Side-chain swaps in a nanobody against a bacterial HMA domain

The target is an HMA domain-containing protein from Pseudomonadota, possibly a single domain of it. The site spans a helix, the neighbouring strand and nearby loops.

Target sequence: MPLTTDLCFTVPDMDCGGCVRSITEAIHHLDPAAKVEADLETKLVSIGGVADAKAYAKAIEDAGFTAEPKA

Starting nanobody: EVKLVESGGGLVQPGGSLRLSCAASGFVSSIHNAAWYRQTPGKQRDLVADIDSGGSTIYGDSVKGRFTISRDNTKNTVYLQMNSLKPEDTAVYYCTALVVLRDSPSRLASSWGQGTQVTVSS

This is the structural model for those sequences.
């Protein structure tokens, strides 16, 4: 069975396109085929990929940003 | 809806040139940054060239001096000029980009093209 995961994080310190590039690169290091959308106004990052939420959160935090899973 | 459309691939003799294009279309305002990757059978995907929002470029070691990445912000298009092509350049070339969406300057999305085949053979 295919496993599809759309995971959402609030990243309150994501404030520019350069931040989104850094976050996207960190996620792609972990999951090269992941689809990443970001909204600088709401601070939401949406990730469609194959890794779990803890792995993506760690990648975002290792890049220097706060990642809060959205319930 | 964001779509990256690659074109310009094909069959070329060694020493020849090709120019690849990657046009961002759909719900896109602009391209923030973009890159070309390539993949050959039996090998991992390799970075070919990267161009950032300020125009700074990075190239893979095997293509440096032969390939040039560029962008046209008025057309939302990224180019890869490939000169002095060698048989080892044969691969599927993929475009990827982080784009700014039309509904807000605050909304960005990553996207990938479906790939274009480049074959260098006599």
């Amino acid at each position: 069975m295919p496993l599809t995961t759309d995971l959402c994080f609030t990243v309150p310190d994501m404030d520019c396109g350069g931040c989104v590039r850094s976050i996207t690169e960190a996620i792609h290091h972990l999951d090269p085929a992941a689809k990443v959308e970001a909204d600088l106004e709401t601070k939401l990052v949406s990730i469609g990929g194959v890794a779990d939420a803890k792995a993506y959160a760690k990648a975002i935090e290792d890049a220097g940003f706060t990642a809060e899973p959205k319930a | 809806e964001v779509k990256l459309v690659e074109s310009g691939g094909g069959l070329v003799q060694p020493g020849g040139s090709l120019r690849l294009s990657c046009a961002a279309s759909g719900f896109v305002s602009s391209i923030h940054n973009a890159a070309w990757y390539r993949q050959t059978p039996g090998k991992q995907r390799d970075l070919v060239a990267d161009i950032d929002s300020g125009g700074s470029t990075i190239y893979g070691d095997s293509v440096k001096g032969r390939f040039t990445i560029s962008r046209d912000n008025t057309k939302n298009t990224v180019y890869l000029q490939m000169n002095s092509l060698k048989p080892e350049d044969t691969a599927v070339y993929y475009c990827t980009a982080l784009v700014v969406l039309r509904d807000s300057p605050s909304r960005l999305a990553s996207s990938w093209g479906q790939g274009t085949q480049v074959t260098v053979s006599s």

Numbering runs sequentially along each chain and follows no antibody scheme. All structures and binding changes come from a computational model, and none is measured. Every swap is made in the nanobody, on the best design so far, called the working design.

Step 1 makes D50Y, S106Y and L108Y. Beforehand, D50 forms a salt bridge with target R21, S106 hydrogen-bonds to target D39, and L108 rests against target V20 and L40. The variant's predicted binding underperforms the starting design. Y108 adds contact with target G17, but Y50 trades the salt bridge for a hydrogen bond and Y106 loses the D39 bond, losses that may outweigh the gain.

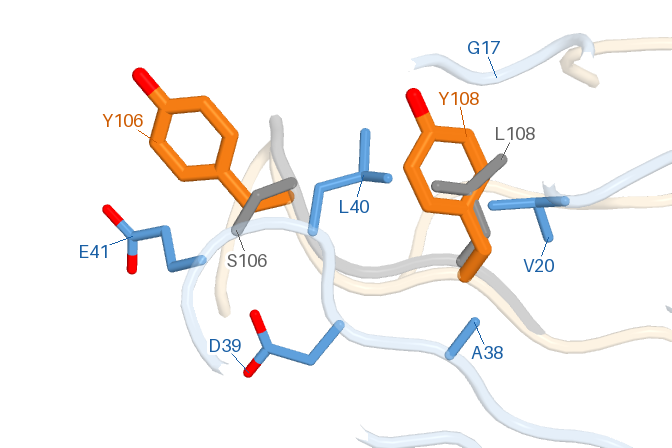
L108Y and S106Y beside target V20, D39 and L40, with old side chains gray, new ones orange and target residues blue. Here and below, any dashes link polar atoms that lie close in one sampled model; the text follows the consensus of the predictions, so the two can differ.

Step 2 pairs N33S, at a CDR1 residue touching target R21, with S106R, at a CDR3 residue beside target D39, L40 and E41. The predicted binding outlook is positive, and both swaps enter the working design. S33 hydrogen-bonds to target R21, while R106 forms a salt bridge with target E41 despite the nearby positive charge of target K43. Either new interaction could explain the gain.

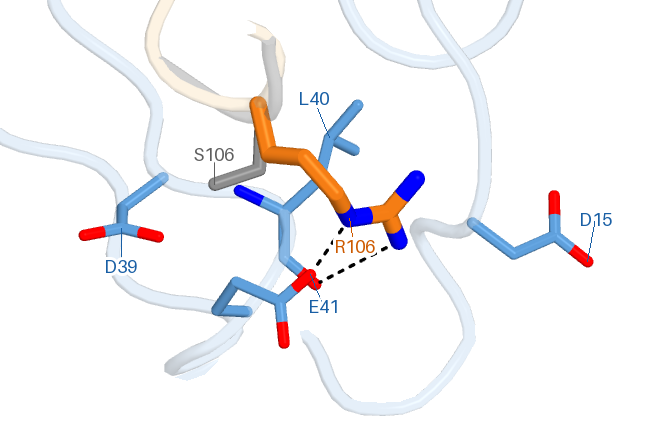
S106R with target D39, L40 and E41.

Step 3 makes L98N and V100I. L98 lies against target V20 and R21, whereas V100 has no consistent contact. One would expect this variant to bind much more weakly than the working design. The model finds no reliable placement for it, plausibly because polar asparagine suits the leucine's nonpolar patch poorly.

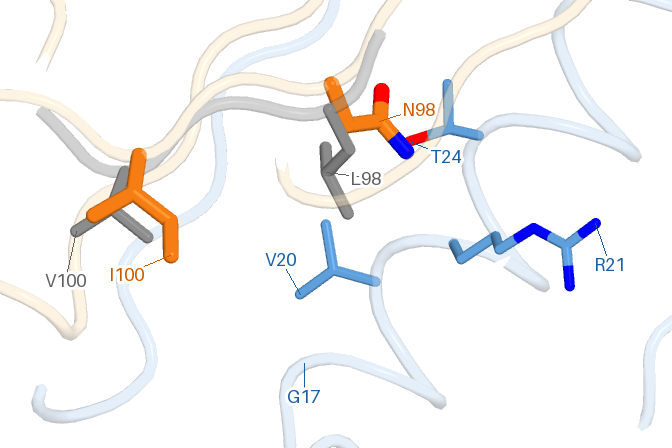
L98N and V100I near target V20, R21 and T24.

Step 4 combines S33E and R107H, replacing a hydrogen-bond partner of target R21 and a salt-bridge partner of target E37. Modelled binding falls far below the working design. E33 gains a salt bridge to target R21, but H107 trades its own for a hydrogen bond, and binder L98 and L108 lose some helix contact. The new charge pair apparently cannot offset these losses.

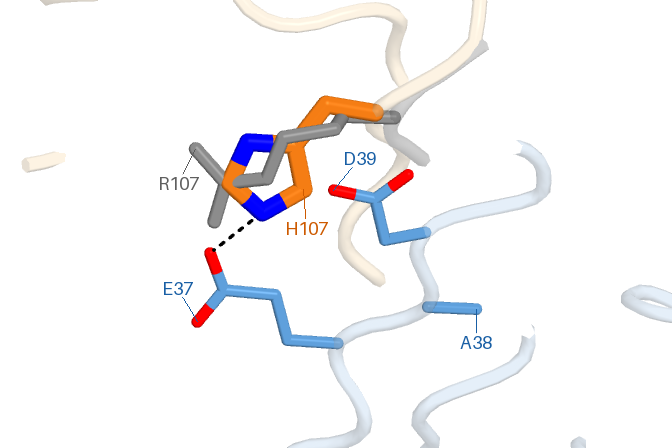
R107H with target E37, A38 and D39.

Step 5 makes L98N, A109Y and S110A. L98 touches target V20 and R21, A109 touches target E37, and S110 hydrogen-bonds to the backbone of target V36. The computed binding outlook is strongly negative. No dependable complex emerges, and L98N, shared with step 3, is a reasonable suspect.

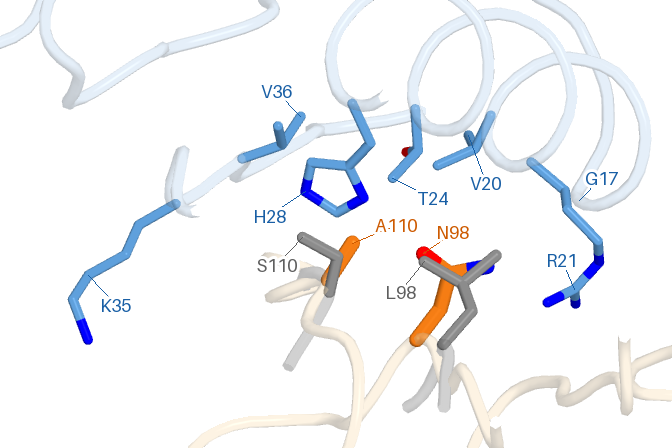
S110A and L98N near target V20, R21 and V36.

Step 6 joins D52G, at a residue grazing target R21, with L98F, at the contact with target V20 and R21. Much weaker binding is expected than for the working design. The binding geometry is uncertain, though the ring may be too bulky here, or glycine may loosen CDR2.

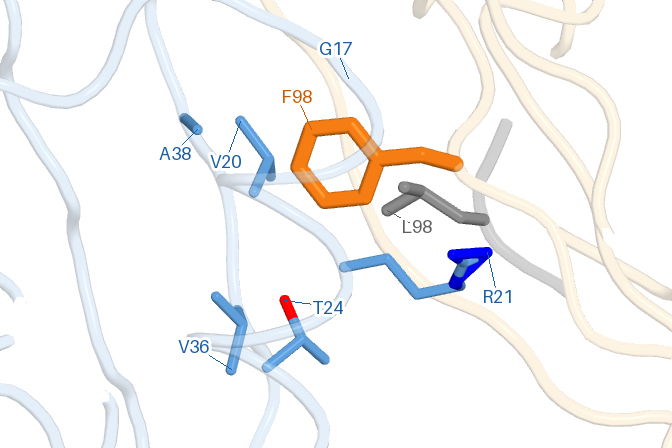
L98F with target V20, R21 and T24.

Step 7 makes V100I, L108F and A109Y. V100 has no regular partner, L108 meets target V20 and L40, and A109 meets target E37. Predicted binding far outperforms the working design, and all three swaps are carried forward. F108 also reaches target G17, Y109 lies along target K35, and I100 still has no regular partner. Binder R45 and S110 gain contact with target P32 and T24, respectively. The rings probably help by covering the space over the glycine and the lysine's nonpolar stem, although neither swap is isolated.

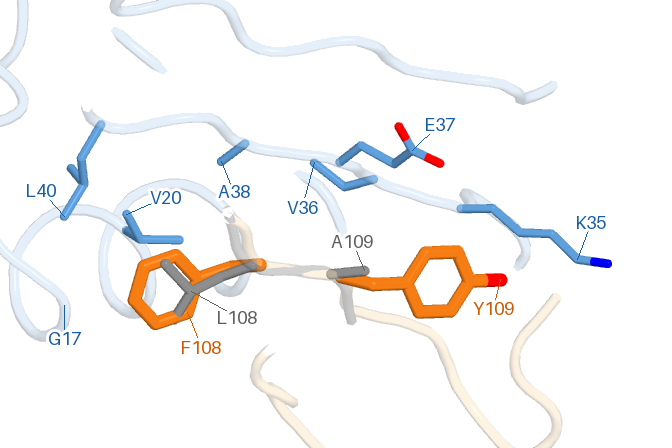
L108F and A109Y with target G17, V20, K35 and L40.

Step 8 makes R106Y, F108S and S110P. R106 pairs with target E41, F108 covers target G17, V20 and L40, and S110 shares a backbone hydrogen bond with target V36. The predicted outlook for binding is strongly negative, and the model cannot settle on a pose. Proline lacks the amide hydrogen used in strand pairing, which may compound the loss of a charge and of the ring at 108.

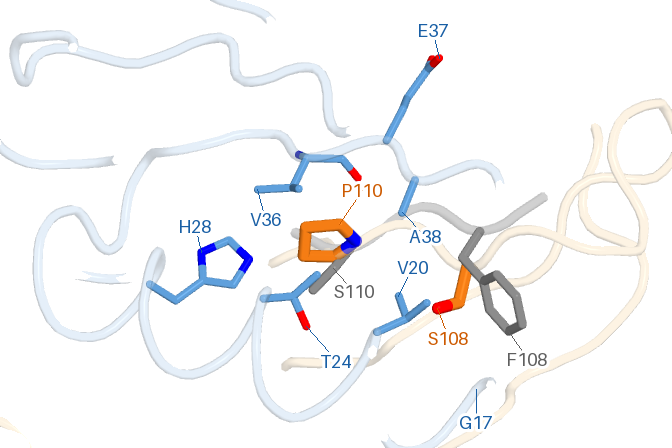
F108S and S110P, laid onto the earlier design's pose, near target V20, H28 and V36.

Step 9 makes S33T, R106G and Y109S, at residues contacting target R21, E41 and K35, respectively. One would expect far weaker binding than the working design offers. T33 loses the hydrogen bond, G106 keeps only its backbone bond to target L40, and S109 merely brushes the strand. Backbone pairing seems to need side-chain support.

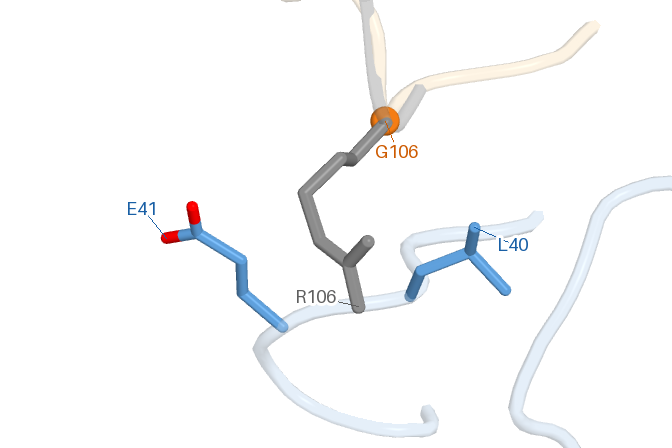
R106G with target L40 and E41.

Step 10 makes S33D, F108Y and S111T. S33 bonds to target R21, F108 covers target G17, V20 and L40, and S111 skims target H28, A34 and K35. Computed binding underperforms the working design by a wide margin. D33 forms a salt bridge with target R21, but binder A34 loses its backbone bond to that arginine. Y108 keeps the same partners. The cost may lie in that lost bond or in placing a hydroxyl on a nonpolar patch.

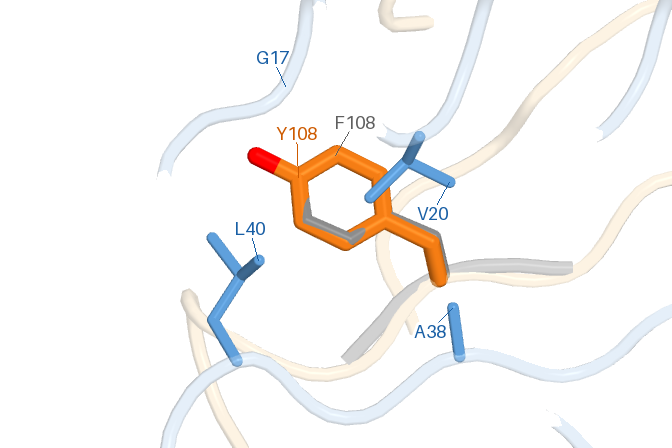
F108Y with target G17, V20 and L40.

Step 11 pairs S33E with A34Q. Both old residues hydrogen-bond to target R21, binder A34 through its backbone. The modelled binding outlook is strongly negative. There is no trustworthy structure to explain it, but two longer side chains could crowd this part of CDR1.

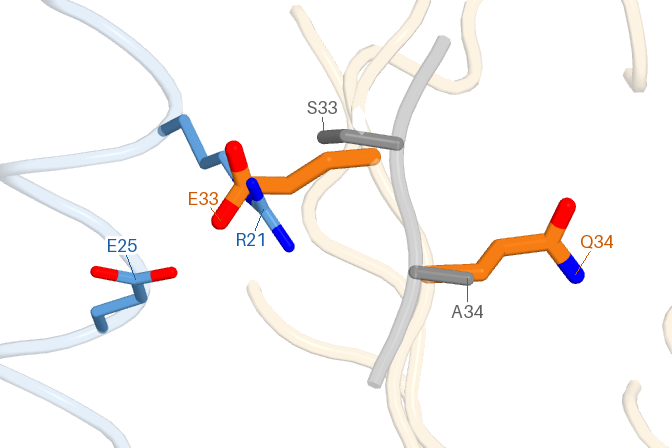
S33E and A34Q, laid onto the earlier design's pose, near target R21 and E25.

Step 12 makes H32Q, R107V and F108M. H32 touches target G17, R107 pairs with target E37, and F108 fills the patch around target V20. The variant is expected to bind much more weakly than the working design. Its placement is unresolved, and losing a salt bridge and a ring together is a plausible cause.

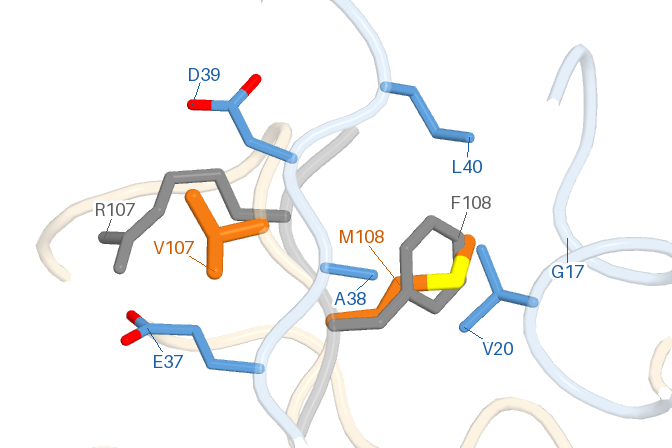
F108M and R107V near target V20, E37 and L40.

Step 13 combines R102A, at a residue with no lasting contact, and Y109A, at the contact with target K35. Predicted binding underperforms the working design. A109 only grazes target V36 and E37, and the side contacts gained by binder R45 and S110 in step 7 disappear, although hydrogen bonds form to the backbone of target V36 and P32. This suggests that the tyrosine helps seat the loop.

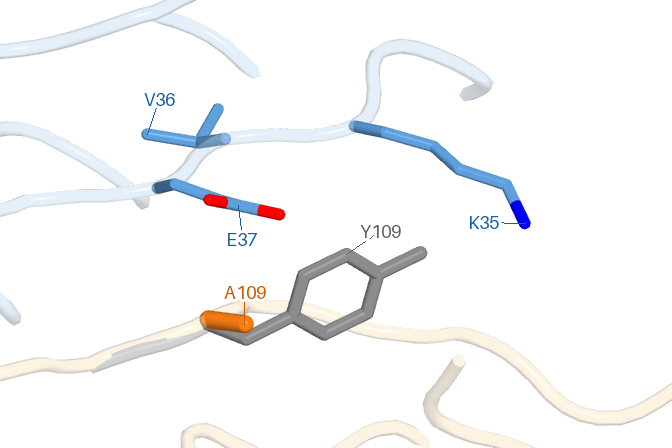
Y109A with target K35, V36 and E37.

Step 14 makes A35R, L98G and S110T. A35 skims target R21, L98 meets target V20 and R21, and S110 contacts target T24, H28 and V36. The computed outlook for binding is strongly negative. R35 forms a salt bridge with target E25 but sits near the positive target R21, G98 loses the helix contact, and T110 loses the hydrogen bond to target H28. Each swap may contribute.

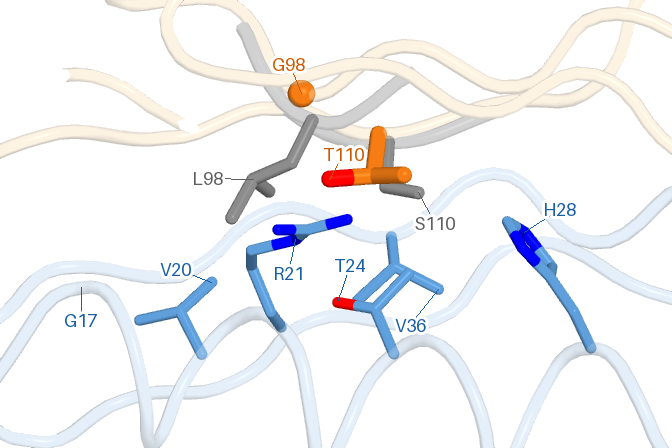
S110T and L98G with target V20, R21, T24 and H28.

Step 15 makes the reversions R106S and Y109A, at residues contacting target E41 and K35. One would expect much weaker binding than for the working design. S106 regains its bond to target D39 but lacks the salt bridge, and A109 loses target K35. The drop exceeds that of step 13, which shares Y109A, suggesting that R106 contributes in its own right.

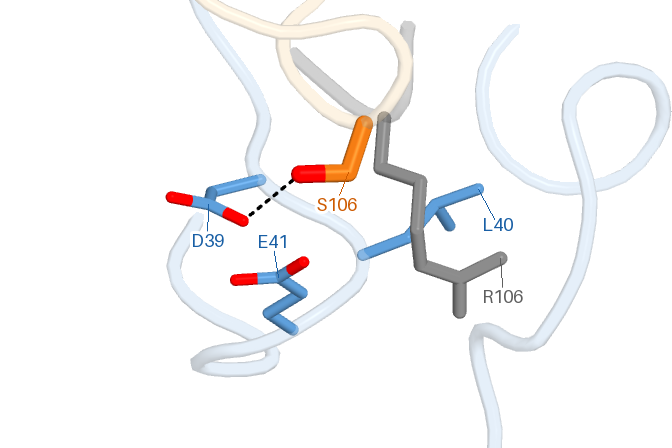
R106S with target D39, L40 and E41.

Step 16 makes H32N, S110Y and S111Q. H32 touches target G17, S110 hydrogen-bonds to target H28, and S111 makes only glancing contacts. Modelled binding falls far short of the working design. N32 loses its contact, Y110 leans on target H28 without the hydrogen bond, and binder A34 loses its bond to target R21. A bulky residue at 110 may shift the nanobody on the helix.

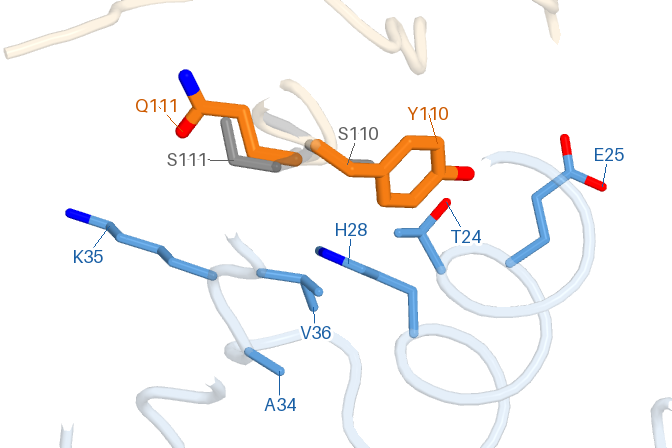
S110Y and S111Q with target T24, H28 and K35.

The best design comes from step 7 and carries N33S, V100I, S106R, L108F and A109Y. It is predicted to bind far better than the start, with a confidently modelled interface.

Final sequence: EVKLVESGGGLVQPGGSLRLSCAASGFVSSIHSAAWYRQTPGKQRDLVADIDSGGSTIYGDSVKGRFTISRDNTKNTVYLQMNSLKPEDTAVYYCTALVILRDSPRRFYSSWGQGTQVTVSS

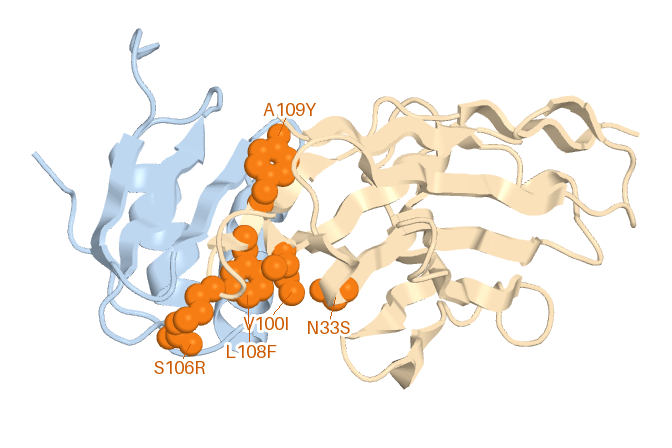
The final complex, with the target pale blue, the nanobody pale orange and side chains that differ from the start as orange spheres.

The predictions favor a CDR3 whose backbone at 106, 108 and 110 pairs with target L40, A38 and V36. Along it, they favor arginines at 106 and 107 facing target E41 and E37, phenylalanine at 108 over target G17, V20 and L40, tyrosine at 109 against target K35, and a small serine at 110 beside target H28. On the helix, they favor histidine at 32 against target G17, leucine at 98 against target V20, and binder S33, D50 and the A34 backbone around target R21.

The predictions disfavor variants that replace L98, put an acid at 33, shrink the side chains at 106 to 109, or put bulk or proline at 110. New salt bridges do not rescue variants that lose existing helix contacts. Because every step changes several residues, each single-position preference remains an inference.